Interviewer: The target is a PAS domain-containing protein from Oceanibaculum.

Target sequence: MSAFGSRFVTETARDWFLVDDATERDGWHPLVRTVHDYWLRIAPPGLLPGRQHMDPLDIPDLLPRIWLLDVIWPGPEFRFRLVGSRIVNRLGHDPTGERLEDASLDYEQNPSLTERYRATVEHRQPTYRLGPQRLTRTRDFEFVENIFLPMAEDGRTVDMLMALSVLVDNPD

Starting minibinder: MSRRRRVIKEILDDPRLARYKRVLETFFDEDELRNVTDEDEEKLWKRIEELLKALGGSMYEDVKRVYDEV

The two are predicted to dock like this:
């Protein structure tokens, strides 16, 4: 049973944090570190990178694990824009075009589950998470490591999140 | 649609687009792309366009130019 991630996320057990210059990344999965390095590299000085700064030819090995959310103002609302093939295979369907809250049974009953998405947007900083997989289609117990990266076409107002997710083995 | 070339498989084989083949294969099955029926090609192309626009870089313009040439 999915005892860790199917019911709730408590504030005292938060499994994500904001990423800044002082964040230690030595324990991160190599692909998570790589996409974070990429995001830093494509950003204009003092600004967030936008979709116009991305090039899929720079990151072909990451694409299967990447997913993109449109951030739609006001609200904001989150909508799946693009989902990599490894993630589609895990979910059992392609959620592209769906609202974030429609893709998760837990969202309607646990609105705090979007707290991390909103924090990434509000602070204009990446967020890193290592925790149980939240699933809409299965109840298998799995862990995920991922990073959310805010993107802004104008460099300031977040309009997209780029995410990379890696499945990790359950702890013993 | 009837005015456009129905040649998604030619995109896969065009040497000008060879560098993009791996990206397309990440999101689409190669057999699906090669064997799409005439009836479904417009829908498949719309999915390809949406993906390419989302990914950034020059890929959308390069792929669309080849798609439109015929």
């Amino acid at each position: 049973m999915s005892a860790f991630g199917s019911r709730f996320v408590t504030e005292t057990a938060r499994d994500w944090f904001l990423v800044d210059d002082a964040t230690e990344r030595d324990g991160w999965h190599p692909l998570v570190r790589t996409v974070h390095d990429y995001w830093l590299r494509i950003a204009p000085p003092g600004l967030l990178p936008g979709r116009q700064h991305m090039d899929p030819l720079d990151i072909p090995d990451l694409l299967p694990r990447i997913w993109l959310l449109d951030v739609i103002w006001p609200g904001p609302e989150f909508r799946f824009r693009l989902v990599g093939s490894r993630i589609v295979n895990r979910l059992g369907h392609d959620p592209t075009g769906e609202r974030l809250e429609d893709a998760s049974l837990d969202y309607e009953q646990n609105p705090s589950l979007t707290e991390r998405y909103r924090a990434t947007v509000e602070h204009r900083q990446p967020t890193y998470r290592l925790g149980p997989q939240r699933l809409t289609r299965t109840r298998d117990f799995e862990f995920v490591e991922n990073i959310f990266l805010p993107m802004a076409e104008d460099g300031r107002t977040v309009d997209m999140l780029m995410a990379l997710s890696v499945l990790v083995d359950n702890p013993d | 649609m009837s005015r456009r070339r129905r040649v998604i498989k030619e995109i896969l084989d065009d040497p000008r687009l060879a560098r993009y083949k791996r990206v397309l294969e990440t999101f689409f099955d190669e057999d699906e792309l090669r064997n799409v029926t005439d009836e479904d090609e417009e829908k498949l192309w719309k999915r390809i366009e949406e993906l390419l626009k989302a990914l950034g870089g020059s890929m959308y313009e390069d792929v669309k130019r080849v798609y439109d040439e015929v």

Designer: All structures and binding outcomes here are computed predictions, not measurements.

Interviewer: Binder T26 rests against target L63 and P64 and makes a backbone hydrogen bond to S85, while binder E50 grazes target R81. Is the binder worse after T26N/E50R?

Designer: Yes, it is predicted to bind worse. The model cannot place it reliably, so no contacts explain the loss. The starting design remains the parent sequence.

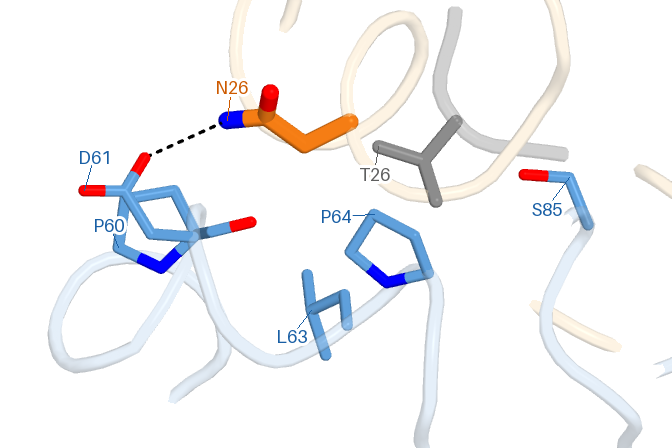
T26N beside target P60, D61, L63, P64 and S85, with the old side chain gray, the new one orange and target residues blue. Here and below, any dashes link polar atoms that lie close in one sampled model; some don't hold up in repeat predictions, and the text doesn't count them.

Interviewer: T26S/L51A changes that threonine again, along with binder L51, which contacts target L82. Does it favour binding or disfavour it?

Designer: The prediction strongly favours it, and this becomes the parent sequence. S26 keeps threonine's contacts and adds a backbone-to-backbone hydrogen bond with target S85, while A51 still meets L82. Smaller side chains may let both helices sit closer, though neither swap can take sole credit.

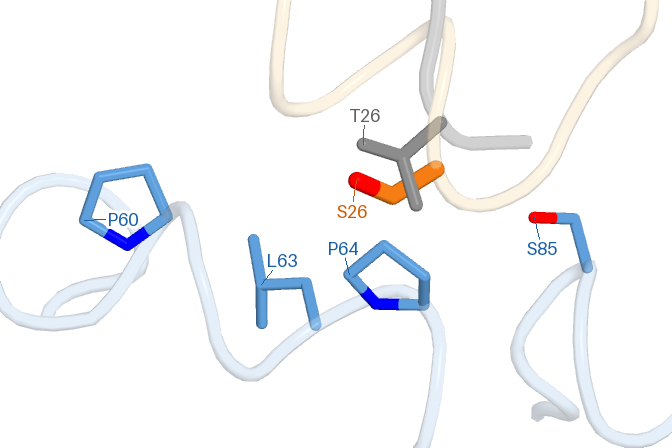
T26S beside target P60, L63, P64 and S85.

Interviewer: S26M/A51L/G56T replaces both new residues and loop G56, which brushes target R51, M54 and P56. Does it make a weaker binder?

Designer: Yes, far weaker in the prediction, with no dependable binding arrangement. Every swap adds bulk, so crowding is plausible.

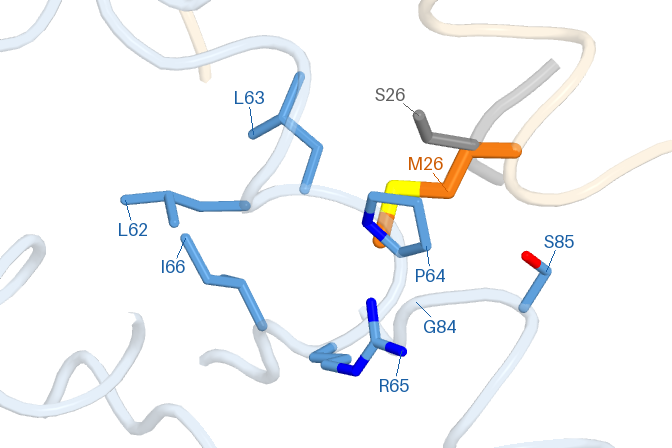
S26M overlaid on the parent's pose, with target L62, L63, P64, R65, I66, G84 and S85.

Interviewer: Binder V23 lies against target P56 and L63. Binder A54 touches target R81 and has a backbone hydrogen bond to R51. Does V23E/A54L make the binder stick better?

Designer: No, predicted binding is much worse, and the placement is uncertain. Glutamate may bury a charge on a nonpolar patch, leucine may be too large, or both.

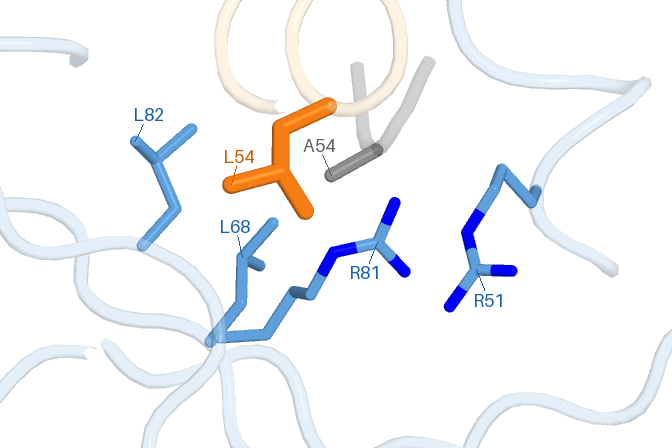
A54L overlaid on the parent's pose, with target R51, L68, R81 and L82.

Interviewer: Binder S58, in helix 5, has no lasting contact with the target. Is the design worse after S58G?

Designer: No, it is predicted to bind about the same. Glycine makes no consistent contact either, and the parent sequence stays.

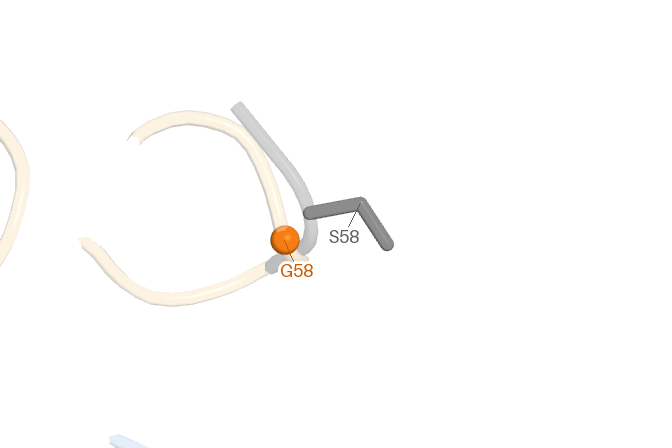
S58G, with no target residue close enough to draw.

Interviewer: Does G56Y alone, replacing the glycine that brushes target R51, M54 and P56, favour binding or disfavour it?

Designer: The model disfavours it. Tyrosine leans on target R51 and Q52, but binder G57 loses its backbone hydrogen bond with target M54. Binder R19 and A51 also leave target L57 and L82, respectively. The loop may need glycine's compactness or flexibility.

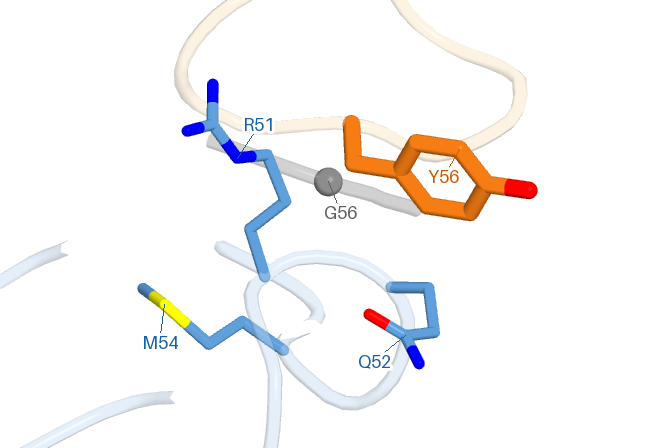
G56Y beside target R51, Q52 and M54.

Interviewer: Binder F27 nestles among target L63, L82, V83 and G84. Does F27Y weaken binding?

Designer: Yes, predicted binding is far weaker. Tyrosine keeps those neighbours and adds hydrogen bonds with target V83's backbone and S85. However, binder S26 loses target L63 and its backbone-to-backbone bond with S85, and binder R19 loses target L57. Accommodating the hydroxyl seems to cost more than the new bonds return.

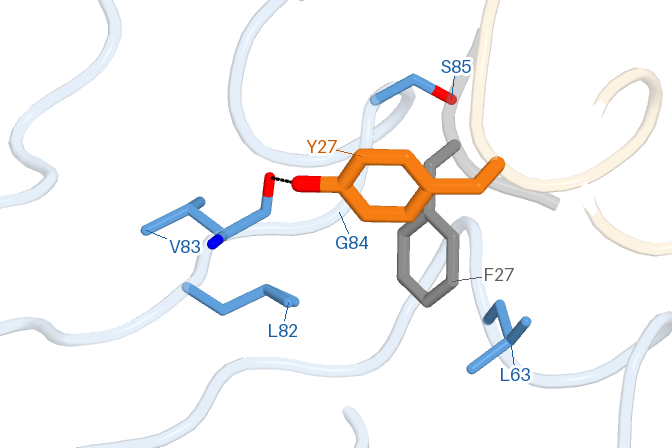
F27Y with target L63, L82, V83, G84 and S85, the parent overlaid on the new pose.

Interviewer: Binder E25 only skims target S85. Does E25L make the binder stick better?

Designer: Yes, it improves predicted binding and joins the parent sequence. Leucine touches S85 just as lightly, so contacts don't explain the gain.

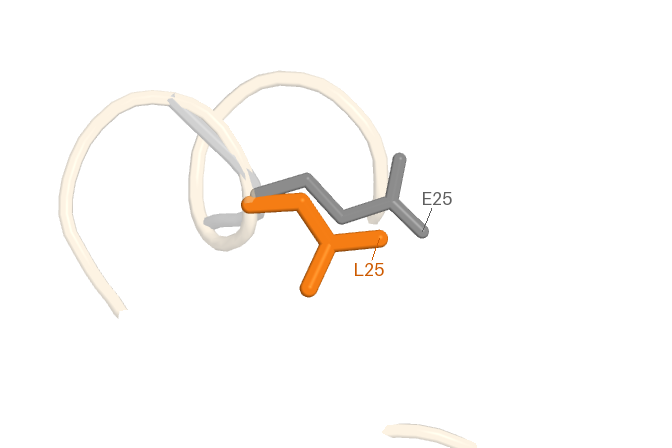
E25L, with no target residue within drawing range.

Interviewer: Binder A51 sits against target L82. Is the design worse after A51F?

Designer: Yes, it is expected to bind far worse. Phenylalanine still meets L82, but binder A54 loses its backbone hydrogen bond to target R51. The ring may prop helix 4 away from the surface.

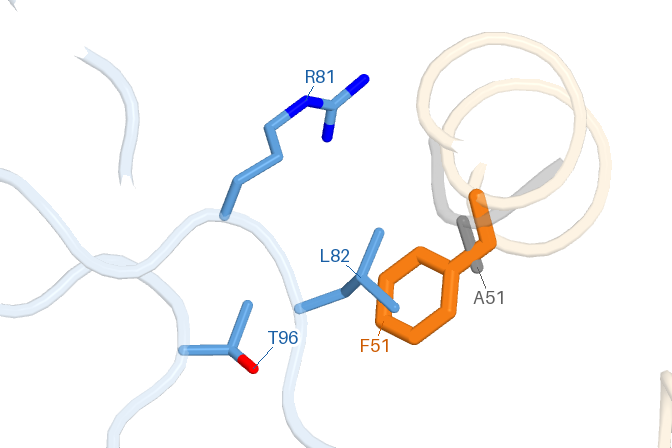
A51F beside target R81, L82 and T96.

Interviewer: E10L/D40N/E41D changes binder residues with no persistent target contact. Does it favour binding or disfavour it?

Designer: The prediction favours it, so all three swaps enter the parent sequence. The new residues don't engage the target either, leaving the cause and each swap's share unclear.

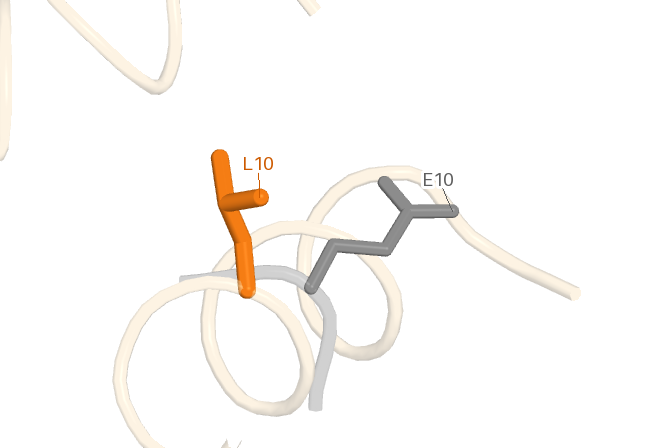
E10L, with no target residue near enough to show.

Interviewer: Binder Y20 grazes target L57, F27 lies among L63, L82, V83 and G84, and G56 brushes R51, M54 and P56. Does Y20M/F27L/G56V make a weaker binder?

Designer: Yes, much weaker in the model, which finds no convincing pose. Losing the F27 ring or restricting the loop could be responsible.

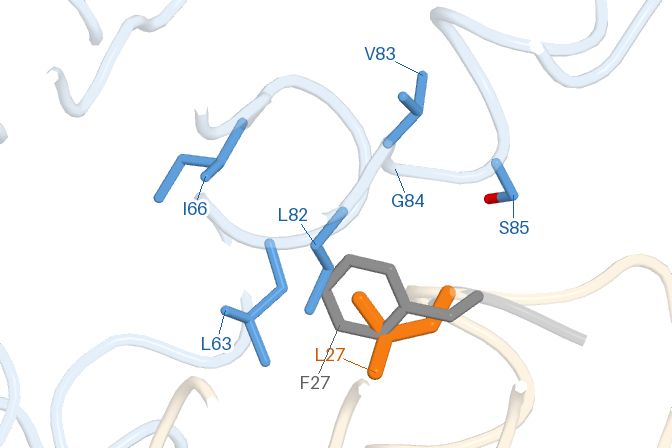
F27L beside target L63, I66, L82, V83, G84 and S85.

Interviewer: Binder A54 now touches target R81 and L82, besides its backbone bond to target R51. Does A54N help the binder stick?

Designer: No, it makes predicted binding far worse. The binder adopts a different pose, with N54 against target P60 and L63. A larger, polar residue probably fits alanine's spot poorly.

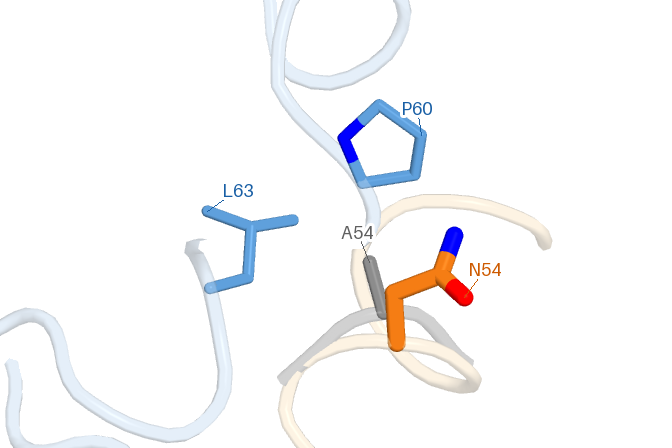
A54N with target P60 and L63, the parent overlaid on the new pose.

Interviewer: Y20L/A51Y replaces the tyrosine grazing target L57 and the alanine on target L82. Is this a worse binder than the parent sequence?

Designer: Yes, far worse by prediction. L20 has no stable contact, while Y51 keeps L82 and hydrogen-bonds to target D94. Binder A54 and M59 gain contacts, but binder E50 loses its salt bridge with target R81, and G57 its bond with target M54. Bulk at binder position 51 may again disturb the fit.

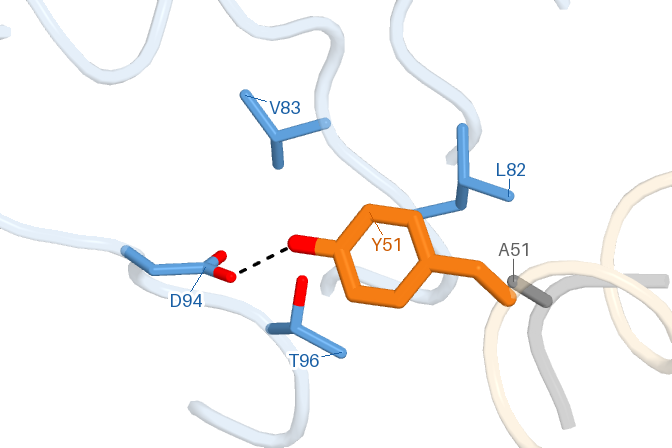
A51Y beside target L82, V83, D94 and T96.

Interviewer: Binder E50 pairs with target R81, and binder L55 rests on target P56 and L82. Does E50D/L55P favour binding or disfavour it?

Designer: The model disfavours it, and the pose shifts. D50 forms salt bridges with target R51 and R81, and P55 moves onto target H53, M54 and D55, but binder A54 loses its contacts. Proline may distort the end of helix 4, though its effect isn't isolated.

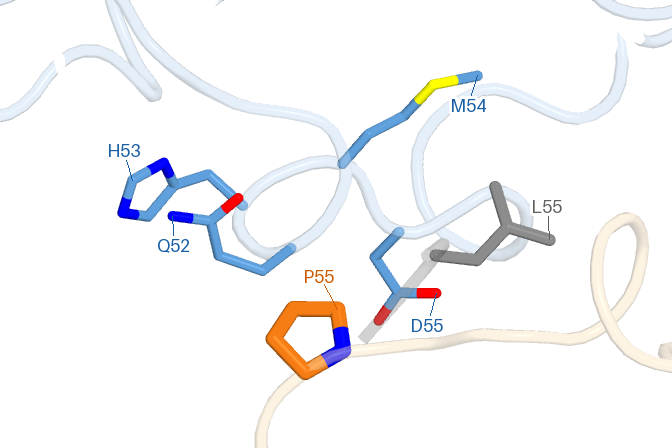
L55P with target Q52, H53, M54 and D55, the parent overlaid on the new pose.

Interviewer: Binder L10 has no regular target partner, while S26 contacts target L63 and P64 and hydrogen-bonds with S85. Does L10S/S26D weaken binding?

Designer: Yes, predicted binding drops sharply. S10 stays uninvolved. D26 keeps the packing and the backbone-to-backbone bond but loses the other hydrogen bond to S85, and binder A54 loses target R51 and L82. A carboxylate may suit this snug site poorly.

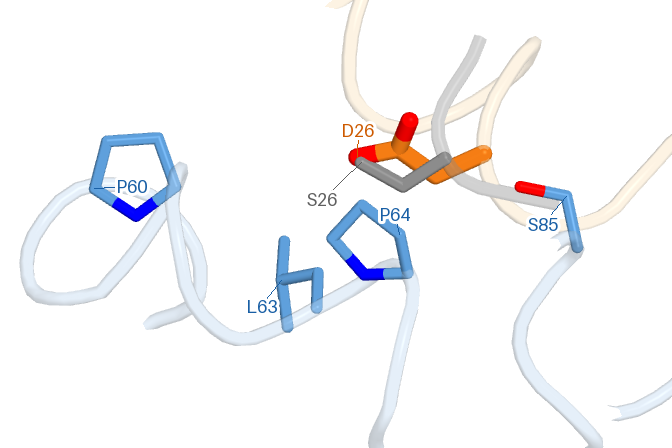
S26D beside target P60, L63, P64 and S85.

Interviewer: Binder R22 lies on target P60 and forms a salt bridge with D61. Binder E50 and A51 meet target R81 and L82. Does R22Y/E50Y/A51L make the binder stick better?

Designer: No, computed binding is much worse, with no trustworthy placement. Removing both salt-bridging charges and enlarging the alanine could each contribute.

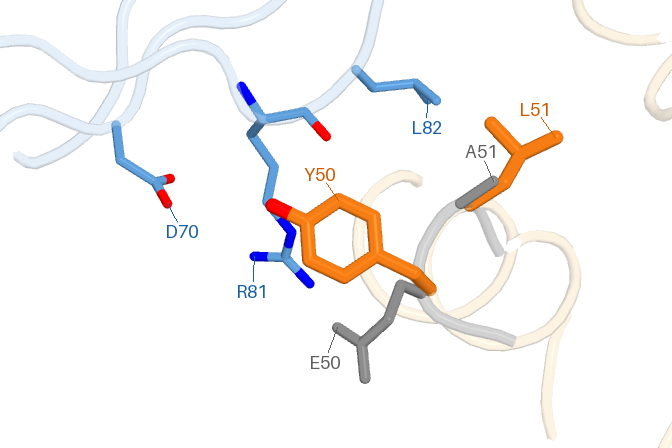
E50Y/A51L overlaid on the parent's pose, with target D70, R81 and L82.

Interviewer: R22H/L25Y/G56D replaces that same arginine, the leucine skimming target S85 and the glycine brushing target R51, M54 and P56. Is the binder worse?

Designer: Yes, it is predicted to bind far worse, and in a different pose. H22 meets target T96, Y25 makes a backbone hydrogen bond to target R81, and D56 grazes target S85. Losing the arginine's charge pairing or the loop glycine may undo the original fit.

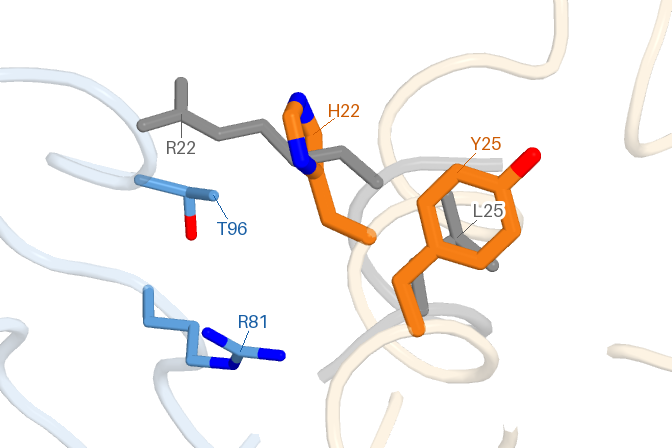
R22H/L25Y with target R81 and T96, the parent overlaid on the new pose.

Interviewer: Which design comes out best overall?

Designer: The one carrying E10L/E25L/T26S/D40N/E41D/L51A. It is predicted to bind far better than the start, with a confidently modelled interface.

Final sequence: MSRRRRVIKLILDDPRLARYKRVLLSFFDEDELRNVTDENDEKLWKRIEEALKALGGSMYEDVKRVYDEV

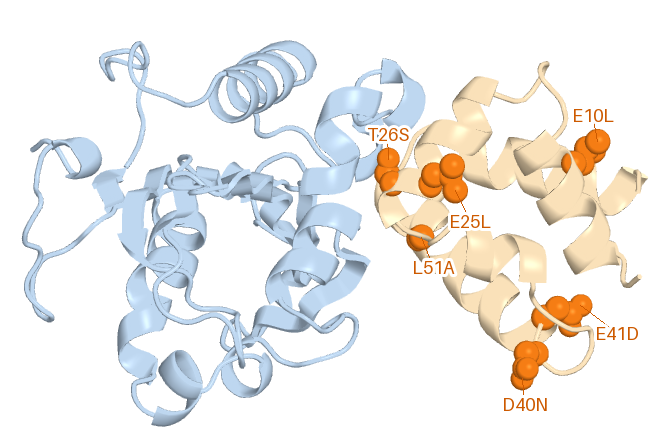
The final complex, with the target pale blue, the binder pale orange and side chains that differ from the start as orange spheres.

Interviewer: What does this target want from a binder?

Designer: The predictions favour a close, largely nonpolar fit by helices 2 and 4. Binder V23, F27 and L55 cover the patch around target P56, L63 and L82, with phenylalanine strongly preferred to tyrosine. Around them, small residues do best: binder S26, A51, A54 and G56. These probably permit the backbone hydrogen bonds from binder S26, A54 and G57 to target S85, R51 and M54, respectively.

The favoured design also pairs positive binder R22 with target D61 and negative binder E50 with target R81, and rests binder R19 on target L57. Leucine beats glutamate at binder position 25, for reasons the contacts don't reveal.

The predictions argue against bulk at the small positions, and less directly against acidic residues at binder 23 or 26 and proline at 55, which appear only alongside other swaps. New contacts repeatedly fail to improve predicted binding when the existing backbone hydrogen bonds give way.